# An antibody Fv on the C-terminal face of PhoP

The surface covered by this antibody Fv ran along the last helix of its target, out onto the tail beyond it, and across a neighbouring helix and strand. The target was the alkaline phosphatase synthesis transcriptional regulatory protein PhoP from Pirellulaceae, or possibly one domain of it.

Target sequence: MSRSTNAKILLVEAERVLADLTAFRLELLGYDLTVVSEGAQARDYLRRSPIDLMIVDTKLPEGDGIEWLTELRLEFKADDFPVMMFSLDPSLESVRRAILAGAQDYLITPFDPTVLEEKVQNLLMLGVTA

Starting design: VH: QVKLVESGGGVVQPGRSLRLSCEASGFTSRLDQYHWVRQAPGKGLEWVAVIILLTGRKYYADSVKGRFTISRDNSKNTVFMQMDSLRAEDTAVYYCHRIALDGRKSFYYWGQGTLVTVSS VL: DIQMTQSPSTLSASVGDRVTITCRASQFIFDFLAWYQQKPGKAPKLLIYKISKLASGVPSRFSGSGSETHFTLTISSLQPDDVATYYCQEGYVYPYTFGQGTKVEIK

Predicted starting complex, target first:
Amino acid sequence: MSRSTNAKILLVEAERVLADLTAFRLELLGYDLTVVSEGAQARDYLRRSPIDLMIVDTKLPEGDGIEWLTELRLEFKADDFPVMMFSLDPSLESVRRAILAGAQDYLITPFDPTVLEEKVQNLLMLGVTA
Amino acid sequence: QVKLVESGGGVVQPGRSLRLSCEASGFTSRLDQYHWVRQAPGKGLEWVAVIILLTGRKYYADSVKGRFTISRDNSKNTVFMQMDSLRAEDTAVYYCHRIALDGRKSFYYWGQGTLVTVSS
Amino acid sequence: DIQMTQSPSTLSASVGDRVTITCRASQFIFDFLAWYQQKPGKAPKLLIYKISKLASGVPSRFSGSGSETHFTLTISSLQPDDVATYYCQEGYVYPYTFGQGTKVEIK
Repeated sequence: MSRSTNAKILLVEAERVLADLTAFRLELLGYDLTVVSEGAQARDYLRRSPIDLMIVDTKLPEGDGIEWLTELRLEFKADDFPVMMFSLDPSLESVRRAILAGAQDYLITPFDPTVLEEKVQNLLMLGVTA
Repeated sequence: QVKLVESGGGVVQPGRSLRLSCEASGFTSRLDQYHWVRQAPGKGLEWVAVIILLTGRKYYADSVKGRFTISRDNSKNTVFMQMDSLRAEDTAVYYCHRIALDGRKSFYYWGQGTLVTVSS
Repeated sequence: DIQMTQSPSTLSASVGDRVTITCRASQFIFDFLAWYQQKPGKAPKLLIYKISKLASGVPSRFSGSGSETHFTLTISSLQPDDVATYYCQEGYVYPYTFGQGTKVEIK
């Protein structure tokens, strides 16, 4: 049963090509991907199912994904799951906003798939020591 | 109980080679990472190399790139570091450092270290 | 490569003193910051991960703080058992860089 041992990743991405590429690369490594296109869909999913990592775009149909994350973090803390932002915006100010909103990493799109894979593994390796 | 045991250290002349081994007891997961970290006598810690078991990718510090090669045997319980063209500045205790992921917990294991001395 | 600049190099304090060690990263490392303790002849021991989380078995007198590129390790009341060298390390991008180390001694 694939669902019993694989890390669960929620991808919140409205751009279909980026979502498909991301899901394809991560599924090849054995991760369990759920893809939604809206912040509201992500919030509904999180209330029903635990995850190990969320990837969310700074550009959502509802608006600014960094502000959306700020609100989400009132309910779901960093210790519940890490968050990585996808963004076209390489600016230091956007990175700072993401950190303050409760993100644990930031990946500029378009990206090298090997960088995506390394960041995902690092975020999943950040756990409580035994 | 997981243990890491390094071996293969010794005294060699500059330009020679050594092969370090790191043997892990117990189960090694495809999610694990194996690092080499070295410490020259009286100096600080220096990260040297990693093998990422999930992807098979390897990364090296600039100071050793092209001379050192990290690898893993197919049995998956032993990680090696082939050290070629050794220099005096490679003299150090070499630690094997394993980061293992099991569920949502990370486990940090260190070996006892093995001494490499490069002197003419 | 990320450079980790640690200060001071050596620190002498009395038992019971509050001790602070700082570490500066050359770029943002998010929360990929750890602190290690090393006693002579021993392998390093993880003290703190994710900037501020205590590793298992670490006394509560140790704490970590910081954000962006500036991080601190604090020992609230120095004990004889805390005589060691302390290293910060980033785990954000390879190569994972250590600070130069801070040797803590008792006066």

All structures and binding effects described here came from computer prediction, and none was measured at the bench. Residues are numbered sequentially along each chain rather than by an antibody scheme. Binder residues are marked heavy or light, and unmarked residues belong to the target. Each mutant was made from the running best, initially the starting design, and compared with it.

## CDR-H2 and the light-chain loops

The first mutant carried heavy I52R, in CDR-H2, where the isoleucine only grazed Q121 on the target's last helix. Predicted affinity was much lower, and the edit was set aside. The arginine lay against E118, formed a salt bridge with it, and hydrogen-bonded to Q121 and N122. These attractive contacts did not explain the loss, although the cost of stripping water from a large charged group may have outweighed them in this background.

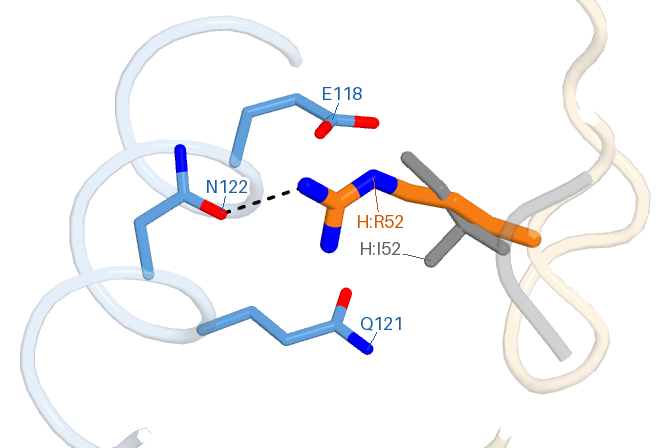
Heavy I52R with E118, Q121 and N122, showing the old side chain in gray, the new one in orange and the target residues in blue. Each close-up shows one of several predicted models, with close polar atoms joined by dashes; some don't hold up in repeat predictions, and the text doesn't count them.

Heavy L54S, light F30Y and light K53R came together. Heavy L54 had rested on L29, light F30 had covered V95, I99, Q104, D105 and Y106, and light K53 had paired with D79. Computed binding went down sharply. The mutant could not be placed reliably on the target, so its contacts were unknown. Shrinking the leucine or adding a hydroxyl to a closely surrounded ring could have hurt, but no single edit could be blamed.

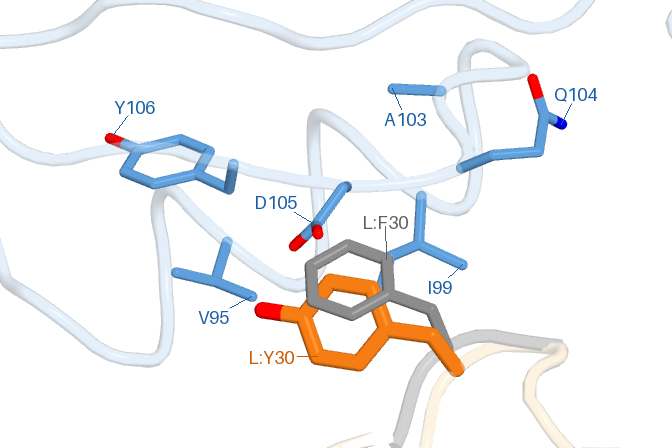
Light F30Y with target V95, I99, A103, Q104, D105 and Y106.

Another mutant combined heavy T55N, light F32D and light Y96V. The threonine had touched L29, the phenylalanine had lain across N122, L123 and L126, and the tyrosine had hydrogen-bonded to N122. The set was predicted to be strongly deleterious, and no dependable binding geometry emerged. A carboxylate facing leucines was a plausible liability, though the other edits may have contributed.

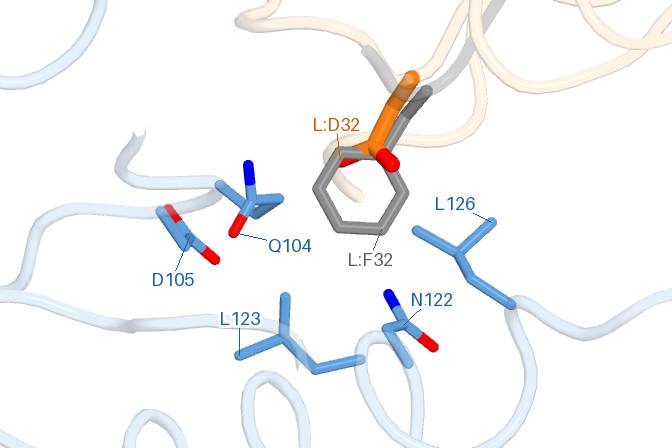
Light F32D, laid onto the earlier design's pose, with target Q104, D105, N122, L123 and L126.

Heavy R57H replaced a CDR-H2 arginine that contacted T114 and formed a salt bridge with E117, while sitting near the like charge of R25. By the score, this mutant was far inferior. Histidine kept the T114 contact and hydrogen-bonded to E118, but the salt bridge was gone. Contacts also changed farther away, where light Y92 lost its bond to K119. A long, positive side chain was apparently worth more beside this acidic stretch than relief from R25.

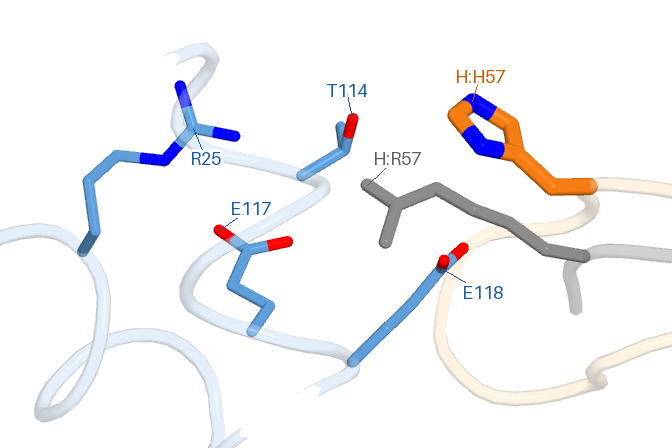
Heavy R57H with target R25, T114, E117 and E118.

## Contacts around D52, E118 and I99

In CDR-H3, heavy R104H, heavy S106Q and heavy Y108E were tried at once. The arginine had paired with D52 and bonded to the backbone of I51 and D80, the serine had bonded to the M125 backbone, and the tyrosine had brushed T129. Predicted affinity was lower. The histidine only skimmed R3 and L126, the glutamine leaned on M125 and V128, and the glutamate found no lasting partner. Losing the D52 salt bridge was one likely cost.

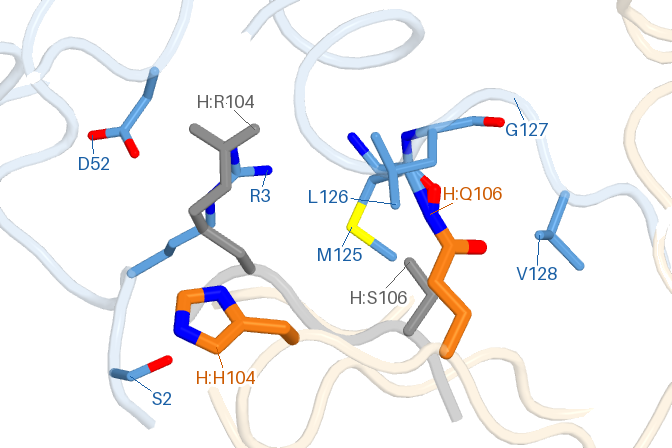
Heavy S106Q and heavy R104H with target S2, R3, D52, M125, L126, G127 and V128.

Heavy Y59F removed just the hydroxyl from a CDR-H2 tyrosine that both lay against E118 and hydrogen-bonded to it. Computed binding fell steeply, and the complex could no longer be modelled with confidence. Because phenylalanine preserved the ring, the result suggested that the bond from hydroxyl to carboxylate was important.

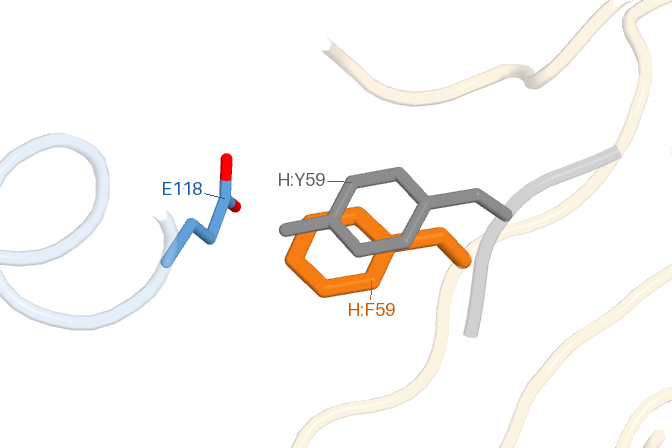
Heavy Y59F with target E118.

Light F28N altered a CDR-L1 ring that spread over L92, V95, R96 and I99. It was predicted to be highly deleterious, and the starting design remained the running best. The mutant's position on the target was uncertain. A small polar amide was probably a poor cover for this largely nonpolar patch.

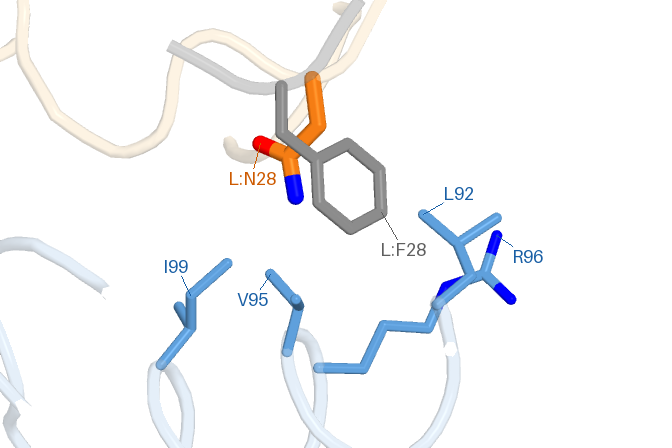
Light F28N, laid onto the earlier design's pose, with target L92, V95, R96 and I99.

## CDR-H3, its neighbours and the target's tail

Heavy L101M changed a CDR-H3 leucine that sat on L124 and M125, where the last helix gave way to the tail. Predicted affinity was higher, and this mutant became the running best. Methionine touched the same residues, so the contacts alone did not explain the gain. Its flexible, unbranched chain may have fitted the hydrophobic surface more comfortably.

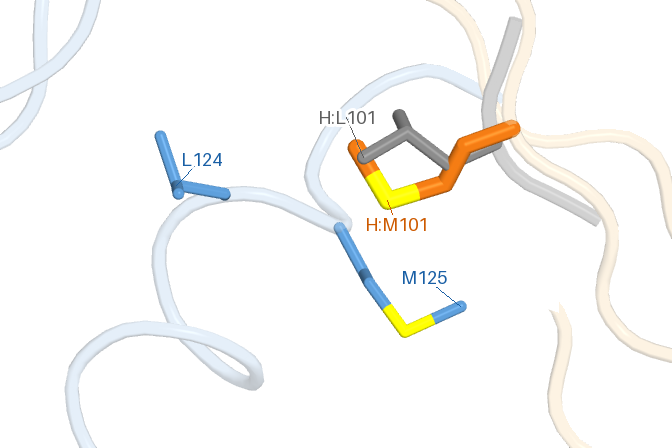
Heavy L101M with target L124 and M125.

On that background came heavy R30N, heavy Y59N and heavy G103A. The CDR-H1 arginine had hydrogen-bonded to N6 and to the backbone of T5 and L29, the tyrosine had held E118, and the glycine had made no regular contact. The mutant was far inferior by the score and gave no trustworthy pose. The earlier heavy Y59F result made the missing tyrosine a reasonable suspect, without clearing the other edits.

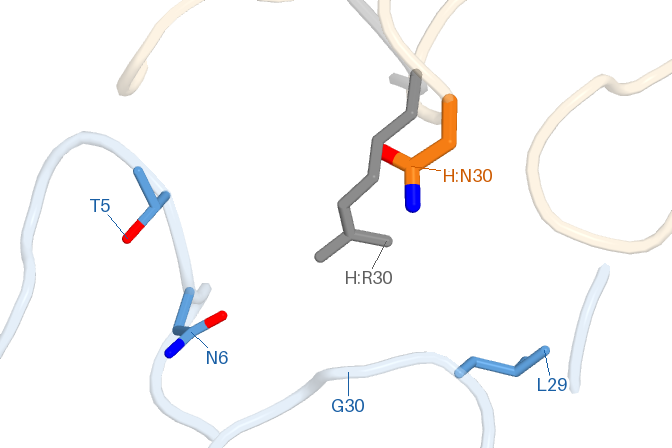
Heavy R30N with target T5, N6, L29 and G30.

The next mutant joined heavy T55I, heavy K105F and heavy F107Y. Beforehand, the threonine met L29, the lysine just reached T129, and the phenylalanine had no consistent target partner. Computed binding went down by a wide margin. The isoleucine still met L29, while the new phenylalanine reached V128 and the tyrosine A130. However, heavy R104 lost its salt bridge with D52, so the extra contact with the tail may have come at the expense of a better arrangement of CDR-H3.

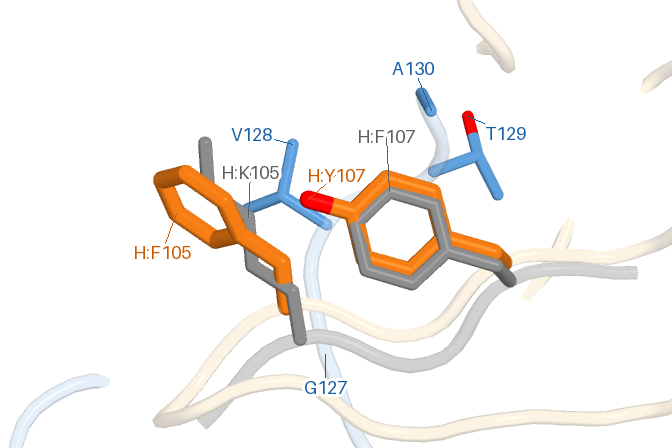
Heavy K105F and heavy F107Y with target G127, V128, T129 and A130.

Heavy I52R was then combined with heavy Y108F and light D31F. The old residues made only glancing contact, with Q121, T129 and Q104 respectively. The combination was predicted to be beneficial, and all three edits joined heavy L101M in the running best.

Heavy R52 again lay against E118 and bonded to Q121 and N122. Heavy F108 settled on M125 and V128, with its backbone hydrogen-bonded to that of T129, and light F31 covered P82, Q104 and L123. Nearby, heavy T55 left L29 for E118, and heavy R57 gained a salt bridge with D112. The added nonpolar packing probably helped, but this mutant could not apportion credit. The arginine, unfavorable by itself in the starting design, might have been useful here or merely carried by its companions.

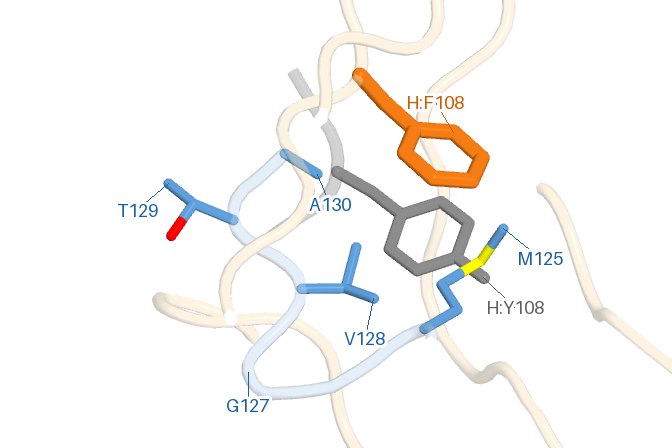
Heavy Y108F with target M125, G127, V128, T129 and A130.

Heavy M101R put a charge in place of the methionine, which by then rested on Q121. Predicted affinity was lower, so methionine stayed. The arginine paired with D52, bonded to the L124 backbone and lay along L124 and M125. But the binder shifted, separating heavy T55 from E118 and moving heavy R57 from D112 toward E117 and R25. The local gain seemed to have been paid for in CDR-H2.

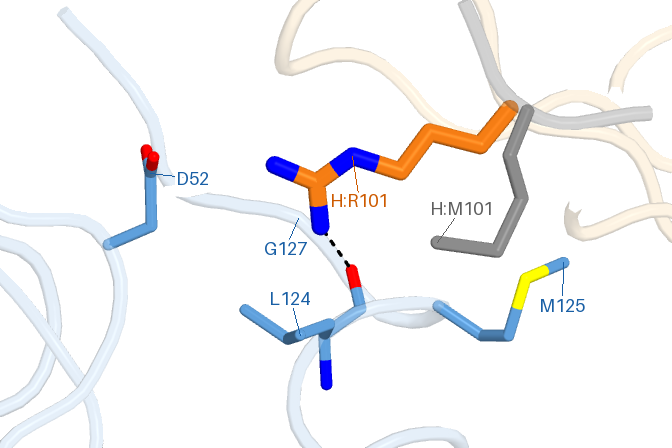
Heavy M101R, with the old binder laid onto the new pose, beside target D52, L124, M125 and G127.

Heavy D102G removed a CDR-H3 side chain that had only faint contact with R3. Computed binding went up, and the edit was carried forward. Glycine had no persistent target contact, leaving the gain without a direct explanation. It may have let the loop bend more easily, or removed a negative charge that lacked a good partner.

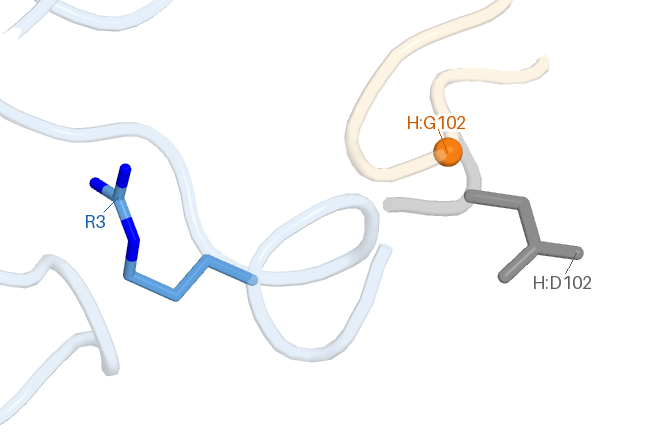
Heavy D102G with target R3.

## The D79 edge and the base of CDR-H3

Light K53Y exchanged the CDR-L2 lysine that formed a salt bridge with D79. The mutant was inferior by the score and was not kept. Tyrosine hydrogen-bonded to D79, while heavy S106 and heavy F108 lost their backbone bonds to T129. A neutral hydroxyl was probably a weaker partner for the aspartate, and the looser hold on the tail may have added to the cost.

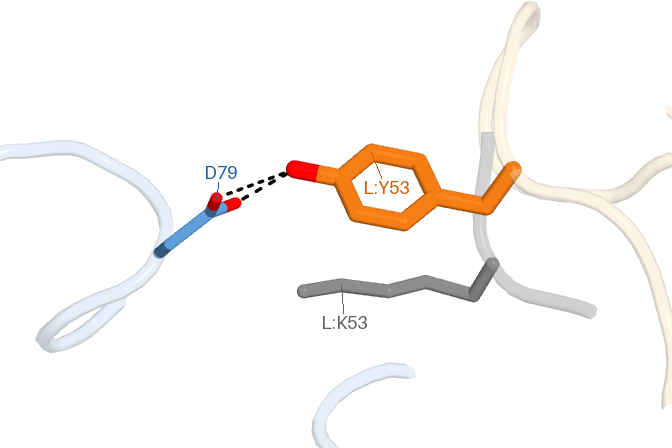
Light K53Y with target D79.

Heavy F108Y restored the original tyrosine where phenylalanine contacted M125, V128 and A130 and shared a backbone bond with T129. Predicted affinity was much lower. Tyrosine touched only T129, the binder moved, and both heavy R52 and heavy T55 lost polar contacts with E118. This reversal isolated one member of the earlier triple edit and showed that the phenylalanine mattered in this background. The hydroxyl likely kept the ring from nestling among the tail's nonpolar side chains.

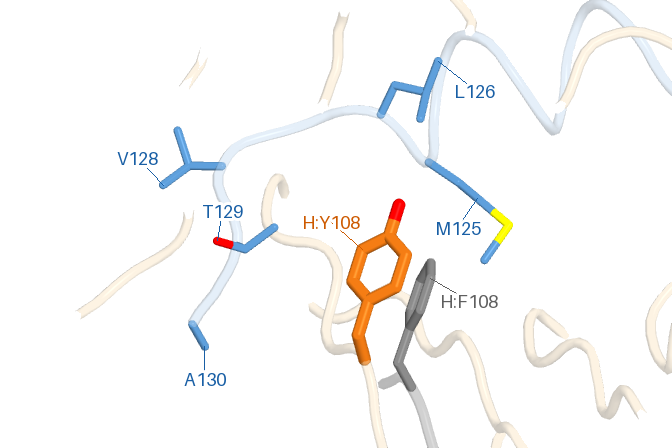
Heavy F108Y with target M125, L126, V128, T129 and A130.

Heavy T55R, heavy F108M and light F31N were introduced together. The threonine had touched T114 and bonded to E118, heavy F108 had held the tail, and light F31 had covered P82, Q104 and L123. The set was predicted to be deleterious, leaving the running best unchanged. The arginine paired with E117 but approached R25. Methionine retained V128 and the T129 backbone bond, and asparagine retained only Q104. Reduced hydrophobic coverage and charge repulsion were both plausible causes and could not be separated.

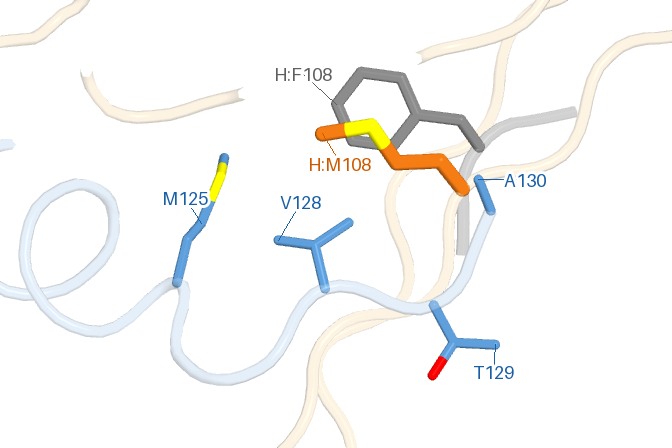
Heavy F108M with target M125, V128, T129 and A130.

## The interface as a whole

The best design carried heavy I52R, heavy L101M, heavy D102G, heavy Y108F and light D31F. Its predicted affinity was much higher than that of the starting design, and its interface was modelled with confidence.

Final design: VH: QVKLVESGGGVVQPGRSLRLSCEASGFTSRLDQYHWVRQAPGKGLEWVAVIRLLTGRKYYADSVKGRFTISRDNSKNTVFMQMDSLRAEDTAVYYCHRIAMGGRKSFFYWGQGTLVTVSS VL: DIQMTQSPSTLSASVGDRVTITCRASQFIFFFLAWYQQKPGKAPKLLIYKISKLASGVPSRFSGSGSETHFTLTISSLQPDDVATYYCQEGYVYPYTFGQGTKVEIK

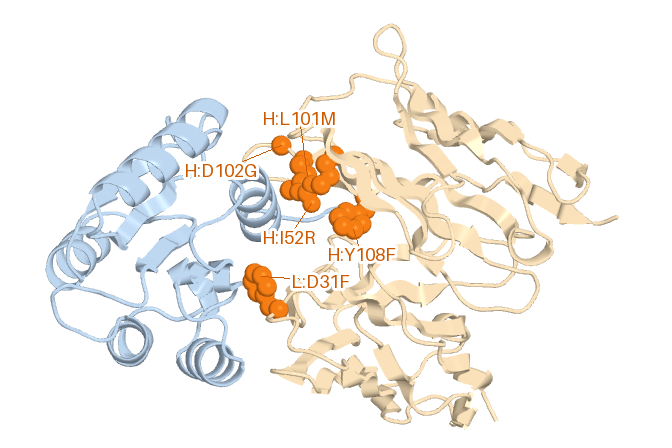
The whole final complex, with the target in pale blue, the binder in pale orange and the side chains that differ from the start as orange spheres.

The predictions favored hydrophobic rings on the target's nonpolar patches. Single edits supported light F28 near I99 and heavy F108 against the tail. Light F30, F31 and F32 covered the surface from V95 to L123, although they were changed only in combinations. Within CDR-H3, methionine was preferred to leucine or arginine at heavy 101, and glycine to aspartate at heavy 102.

At the target's acidic residues, the predictions favored specific polar partners: the hydroxyl of heavy Y59 for E118, heavy R57 for D112 or E117, light K53 for D79 and, less certainly, heavy R104 for D52. Heavy R52 also engaged E118, but was accepted only alongside other edits.

They disfavored small polar replacements for the contacting rings, the loss of established salt bridges, and new charged contacts that displaced the binder. Even a hydroxyl had to match its surroundings, being favored at heavy 59 beside a carboxylate and disfavored at heavy 108 against the nonpolar tail.